Nanobody edits against a bacterial nitrogenase-associated protein

The surface that this nanobody covered on its target, a bacterial nitrogenase-associated protein, was made of helices and their neighbouring loops. It combined a patch of small and aliphatic side chains with several acidic residues. The target sequence may represent just one domain of the protein.

Target: MAAVDFYEKPGCIGNAKQKRFLWNAGHVLTVHNLLTEPWTPETLRPFFGDLPVSDWFNPTAPPITRGEICPQRIEADAALLAMVGQLILIRRPLLQVGDRKMAGFDLAVIDRWVGLAADSDWKQDVQTCPRTASSSSS

Starting nanobody: QVQLQESGGGLVQAGGSLRLSCAASGSTLSSLGTGWYRQAPGKEREFVAAIYDGGNTTYADSVKGRFTISRDNAKNTVYLQMNSLKPEDTAVYYCAVVDLGPYIKFYWGQGTQVTVSS

Residues are numbered sequentially along each chain, not by an antibody scheme. All structures and outcomes here were computed, with the effect of each edit on binding judged from a predicted complex and never measured.

In the starting model, the target's A78, L81, A82, V84 and G85 formed a nonpolar helical face, met by the binder's Y52 in CDR2 and V98, L100, I104 and F106 in CDR3. The binder's I104 also reached the target's F57, I69 and I74. From the framework, R45 paired with the target's acidic E75 and D77, Y37 lay against D77, and F47 rested on the target's P41. A script chose the edits, and each variant was built on the best design so far and compared with it.

1. V98L, in CDR3, came out ahead in the prediction. The valine had touched the target's L81 and A82, and the leucine kept both while extending to A78, although the binder's L100 lost its contact with A82. Leucine is one carbon longer and similarly nonpolar, so it probably covered this stretch of helix more fully. The edit was carried forward.

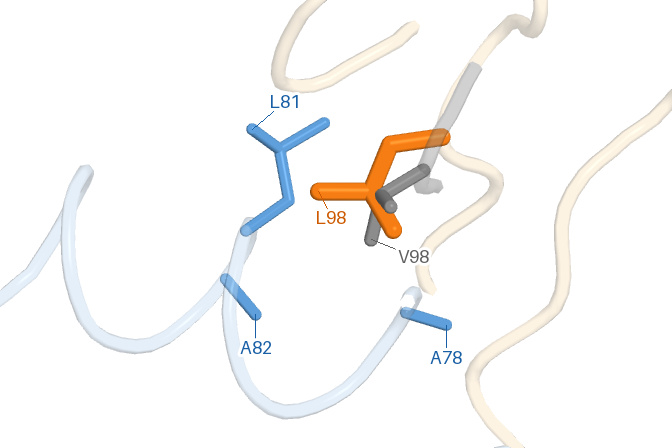
V98L beside the target's A78, L81 and A82, with the old side chain in gray, the new one in orange and target residues in blue. Only one of the repeated predictions is pictured each time, with dashes for its possible hydrogen bonds; the discussion ignores those that don't recur across predictions.

2. With G101S, also in CDR3, the prediction put the variant ahead. The glycine had only grazed the target's E68, and the serine made no consistent contact with the target, while the binder's neighbouring L100 now leaned against E68. Serine allows fewer backbone conformations than glycine and may have changed how the loop sat, but the contacts did not establish a cause. S101 joined L98 in the best design so far.

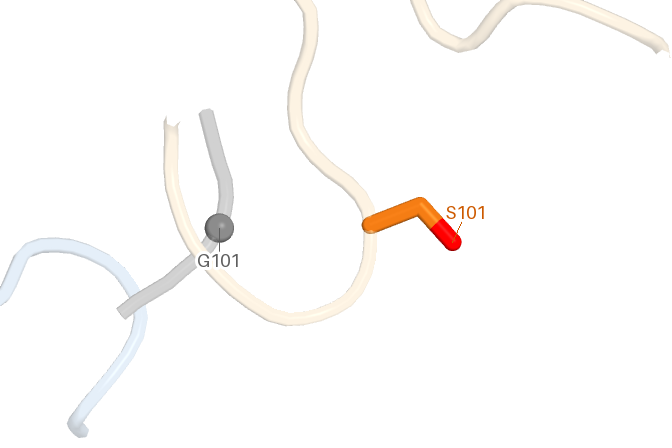
G101S, with the old binder laid onto the new pose and no target residue near enough to be drawn.

3. Y52F, in CDR2, came out about level. The tyrosine had lain across the target's L81, V84 and G85 and formed a hydrogen bond to the backbone of L81. Phenylalanine, which lacks the hydroxyl, gave up that bond but covered the same residues. This suggested that the hydrogen bond added little to predicted binding as long as the ring was in place. Y52 was retained.

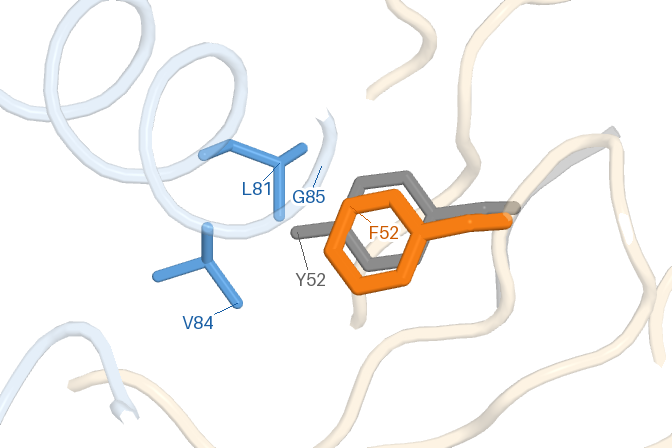
Y52F with the target's L81, V84 and G85.

4. G33H, in CDR1, moved the design ahead in the prediction. The glycine had made no lasting contact, whereas the histidine settled against the target's L81 and G85. A glycine in a target helix leaves room for a ring to approach closely, and filling that space was a plausible source of the gain. It came despite losses elsewhere: the binder's Y52 no longer hydrogen-bonded to the backbone of L81, and the target's E68 lost both its contact with L100 and a backbone hydrogen bond with I104. H33 was carried forward with L98 and S101.

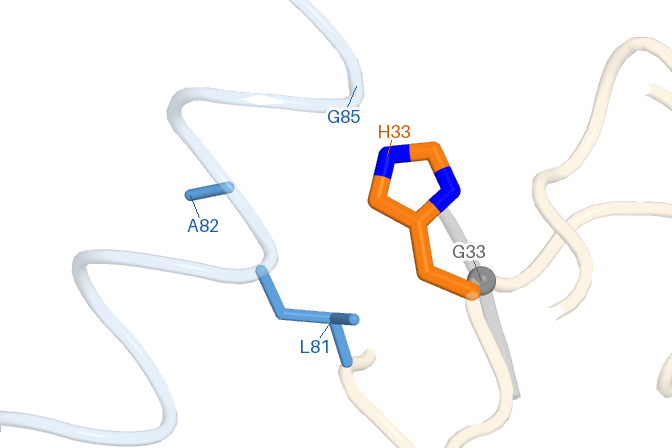
G33H with the target's L81, A82 and G85.

5. The G35S variant, edited in CDR1, fell behind in the prediction. The glycine had just brushed the target's L81, and the serine pressed against it more fully. The binder's H33, Y52 and L98 already surrounded that leucine, so the added side chain may have crowded the site or put a hydroxyl in nonpolar surroundings without a partner. More contact was not in itself an improvement, and G35 stayed.

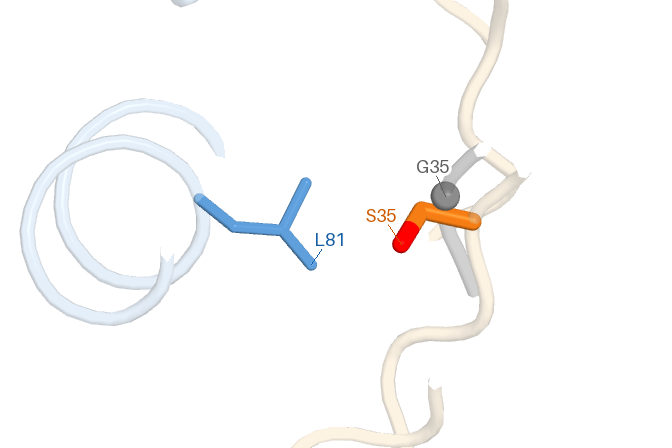
G35S with the target's L81.

6. F106M, in CDR3, left the prediction essentially unchanged. The phenylalanine had rested against the target's E75, D77 and A78. Methionine kept D77 and A78, let go of E75 and reached L81. A flexible nonpolar chain apparently served about as well as the ring at this boundary between acidic and nonpolar surface. The edit was not kept.

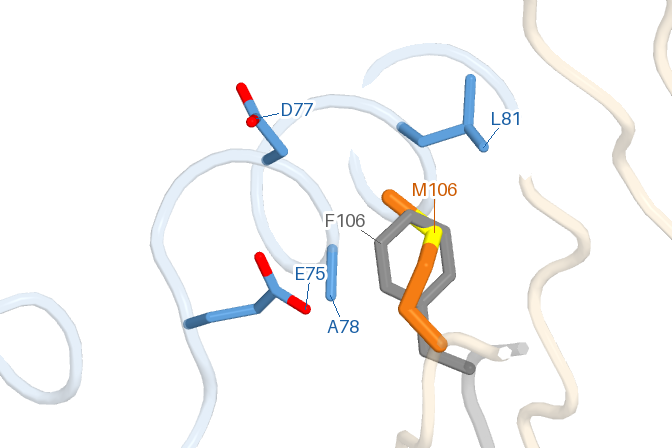
F106M with the target's E75, D77, A78 and L81.

7. N56R, in CDR2, finished roughly even with the best design so far. The asparagine had not engaged the target in any sustained way, while the longer arginine lay against the target's V84 and hydrogen-bonded to its backbone. Such contacts at the rim of an interface may only just repay the cost of ordering a flexible side chain and displacing water. N56 remained.

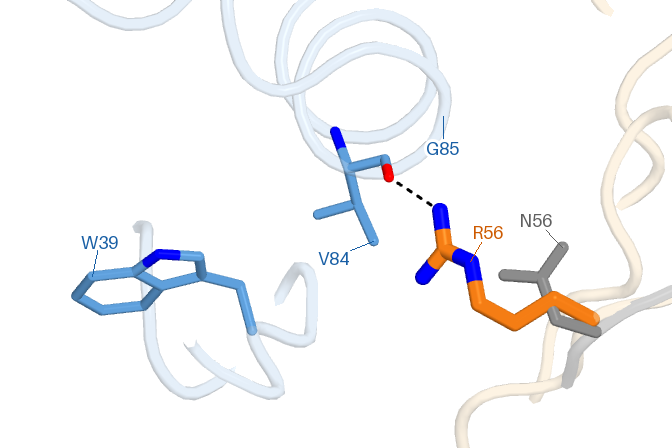
N56R with the target's W39, V84 and G85.

8. F106L came out neither ahead nor behind. Leucine held on to the target's D77 and A78 but lacked the phenylalanine's contact with E75, and the binder's I104 picked up the target's A82. Together with the methionine variant, this suggested that position 106 did not require an aromatic ring, and that nonpolar cover of D77 and A78 was sufficient. The best design so far kept F106.

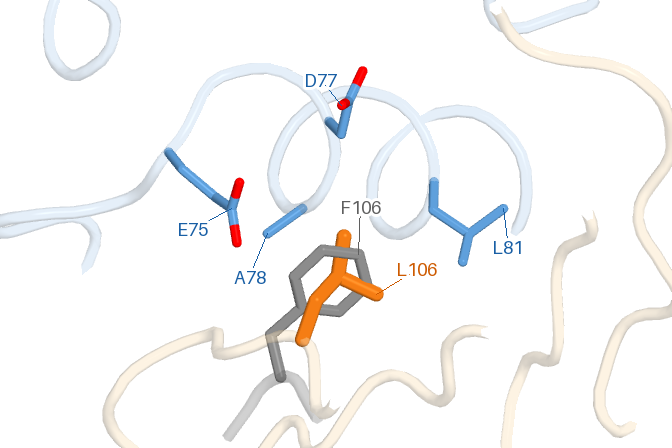
F106L with the target's E75, D77, A78 and L81.

9. Y59F, in CDR2, made no appreciable difference to the prediction. Tyrosine and phenylalanine alike only skimmed the target's T40 and E42. The hydroxyl seemed to have no role at the interface, so removing it changed little, and the tyrosine was left in place.

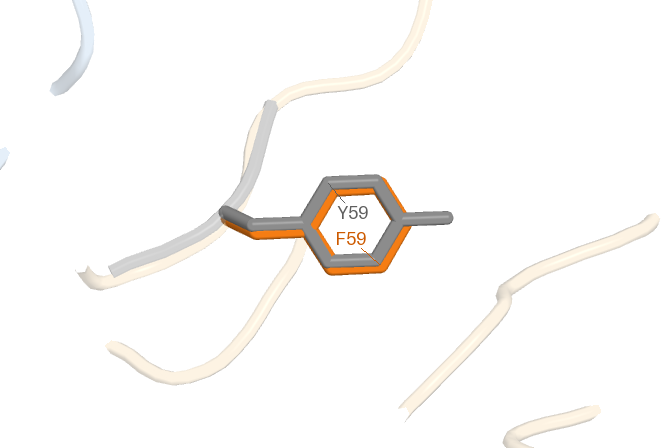
Y59F, with no target residue close enough to be shown.

10. For I104L, in CDR3, the result was about a tie. The isoleucine had sat against the target's I69 and I74, and the leucine touched these as well as F57 and A82. The two side chains have the same size and differ in branching, so they may have buried a similar amount of nonpolar surface despite the leucine's wider reach. I104 was retained.

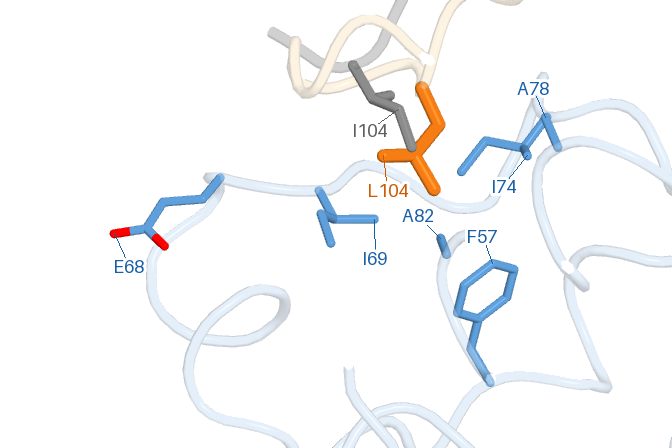
I104L with the target's F57, E68, I69, I74, A78 and A82.

11. P102R, in CDR3, also came out on a par with the best design so far. The proline had been in only marginal contact with the target's E68, and the arginine came no closer to engaging it. No salt bridge formed, which suggested that a positive charge merely near this glutamate was of little use. The edit was dropped.

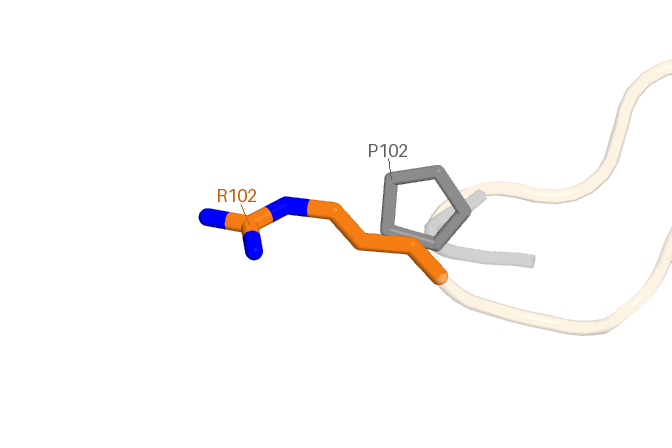
P102R, with no target residue within drawing range.

12. F106R came out far behind in the prediction. Arginine formed a salt bridge with the target's E75 and still touched A78, but it lost the phenylalanine's contact with D77, and the binder's framework W108 lost its hydrogen bond to E75. Methionine and leucine had both been tolerated here, and both had kept D77 covered. The likely problem was a charged group in a partly buried position, where it may also have competed with W108 for E75. F106 stayed.

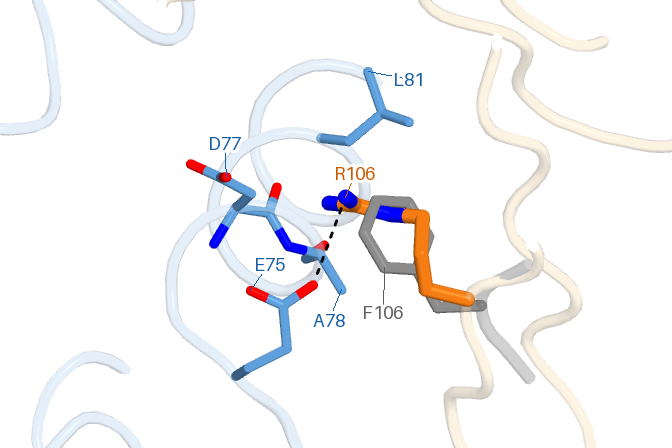
F106R with the target's E75, D77, A78 and L81.

13. Y52T put the variant far behind. The tyrosine had spanned the target's L81, V84 and G85, but with threonine the prediction gave no reliable placement of the binder, so no new contacts could be read from it. Since phenylalanine had been tolerated earlier, the loss of the broad ring was the probable cause, with a short, branched side chain unable to cover the same surface. The edit was discarded.

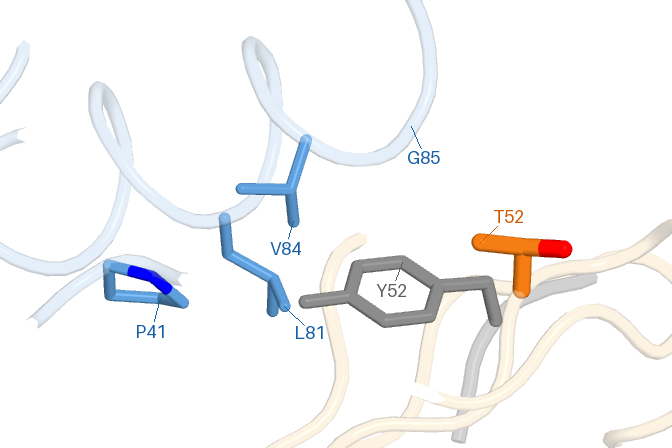
Y52T with the target's P41, L81, V84 and G85.

14. With T58M, in CDR2, the design dropped well behind in the prediction. The threonine had touched the target's T40, and the longer methionine lay against V84 instead. The binder's Y52 regained its hydrogen bond to the backbone of L81, while H33 lost contact with G85. The larger side chain may have shifted the binder on the helix, though these changes did not fully explain so large a setback. T58 was kept.

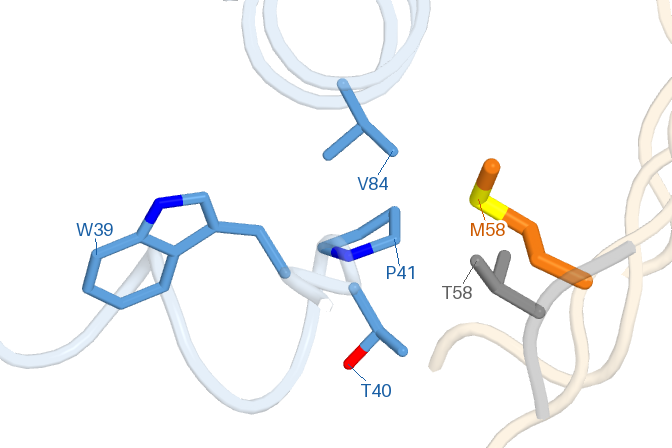
T58M with the target's W39, T40, P41 and V84.

15. Y52A trailed the best design so far by a wide margin. Alanine left only a methyl group where the tyrosine had covered the target's L81, V84 and G85, and the modelled complex was again too uncertain to assign contacts. With both small replacements far behind and phenylalanine level, the ring appeared to be an anchor for the predicted pose. Y52 was retained.

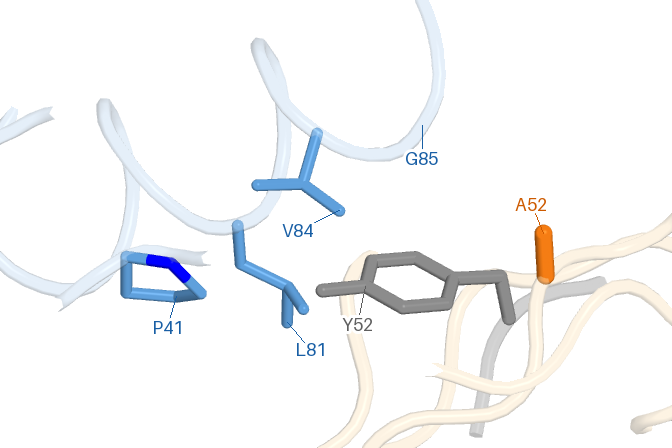
Y52A with the target's P41, L81, V84 and G85.

The best design overall was the fourth variant, which carried V98L, G101S and G33H. It came out far ahead of the starting nanobody in the prediction, and its interface was modelled with confidence.

Final design: QVQLQESGGGLVQAGGSLRLSCAASGSTLSSLHTGWYRQAPGKEREFVAAIYDGGNTTYADSVKGRFTISRDNAKNTVYLQMNSLKPEDTAVYYCAVLDLSPYIKFYWGQGTQVTVSS

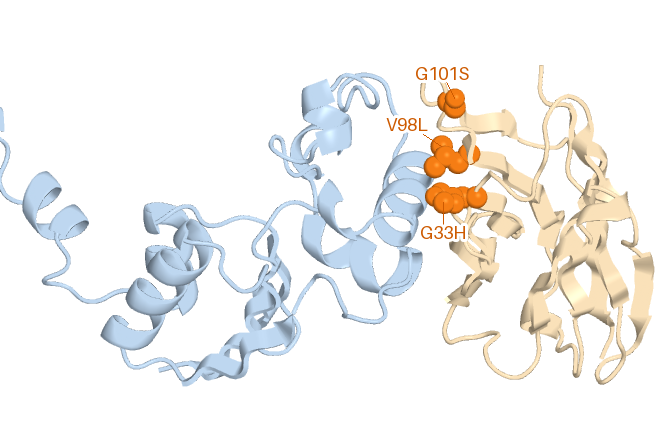
The whole final complex, with the target in pale blue, the binder in pale orange and the side chains that differ from the start as orange spheres.

The predictions favored a binder that closely covered the target's helical face around L81. That meant an aromatic ring at binder position 52 over L81, V84 and G85, histidine at 33 against L81 and G85, and leucine over valine at 98 against L81 and A82. Isoleucine or leucine suited position 104 beside the target's I69 and I74, and phenylalanine, methionine or leucine suited 106 over D77 and A78. Serine was preferred to glycine at 101, apparently for an indirect reason.

Framework residues completed the modelled interface, although no edit tested them. The binder's R45 formed a salt bridge with the target's D77, Y37 and W108 lay against D77, W108 hydrogen-bonded to E75, and F47 covered P41. The binder's D61 made a backbone hydrogen bond with the target's E42 but also brought a like charge close to it.

The predictions disfavored small side chains at binder position 52, arginine at 106 even with a salt bridge, serine in place of G35, and methionine in place of T58, which sat against the target's T40. Arginine at the peripheral positions 56 and 102 brought no predicted gain. Despite its acidic residues, this surface was better served in the predictions by well-fitted rings and nonpolar side chains than by added positive charge.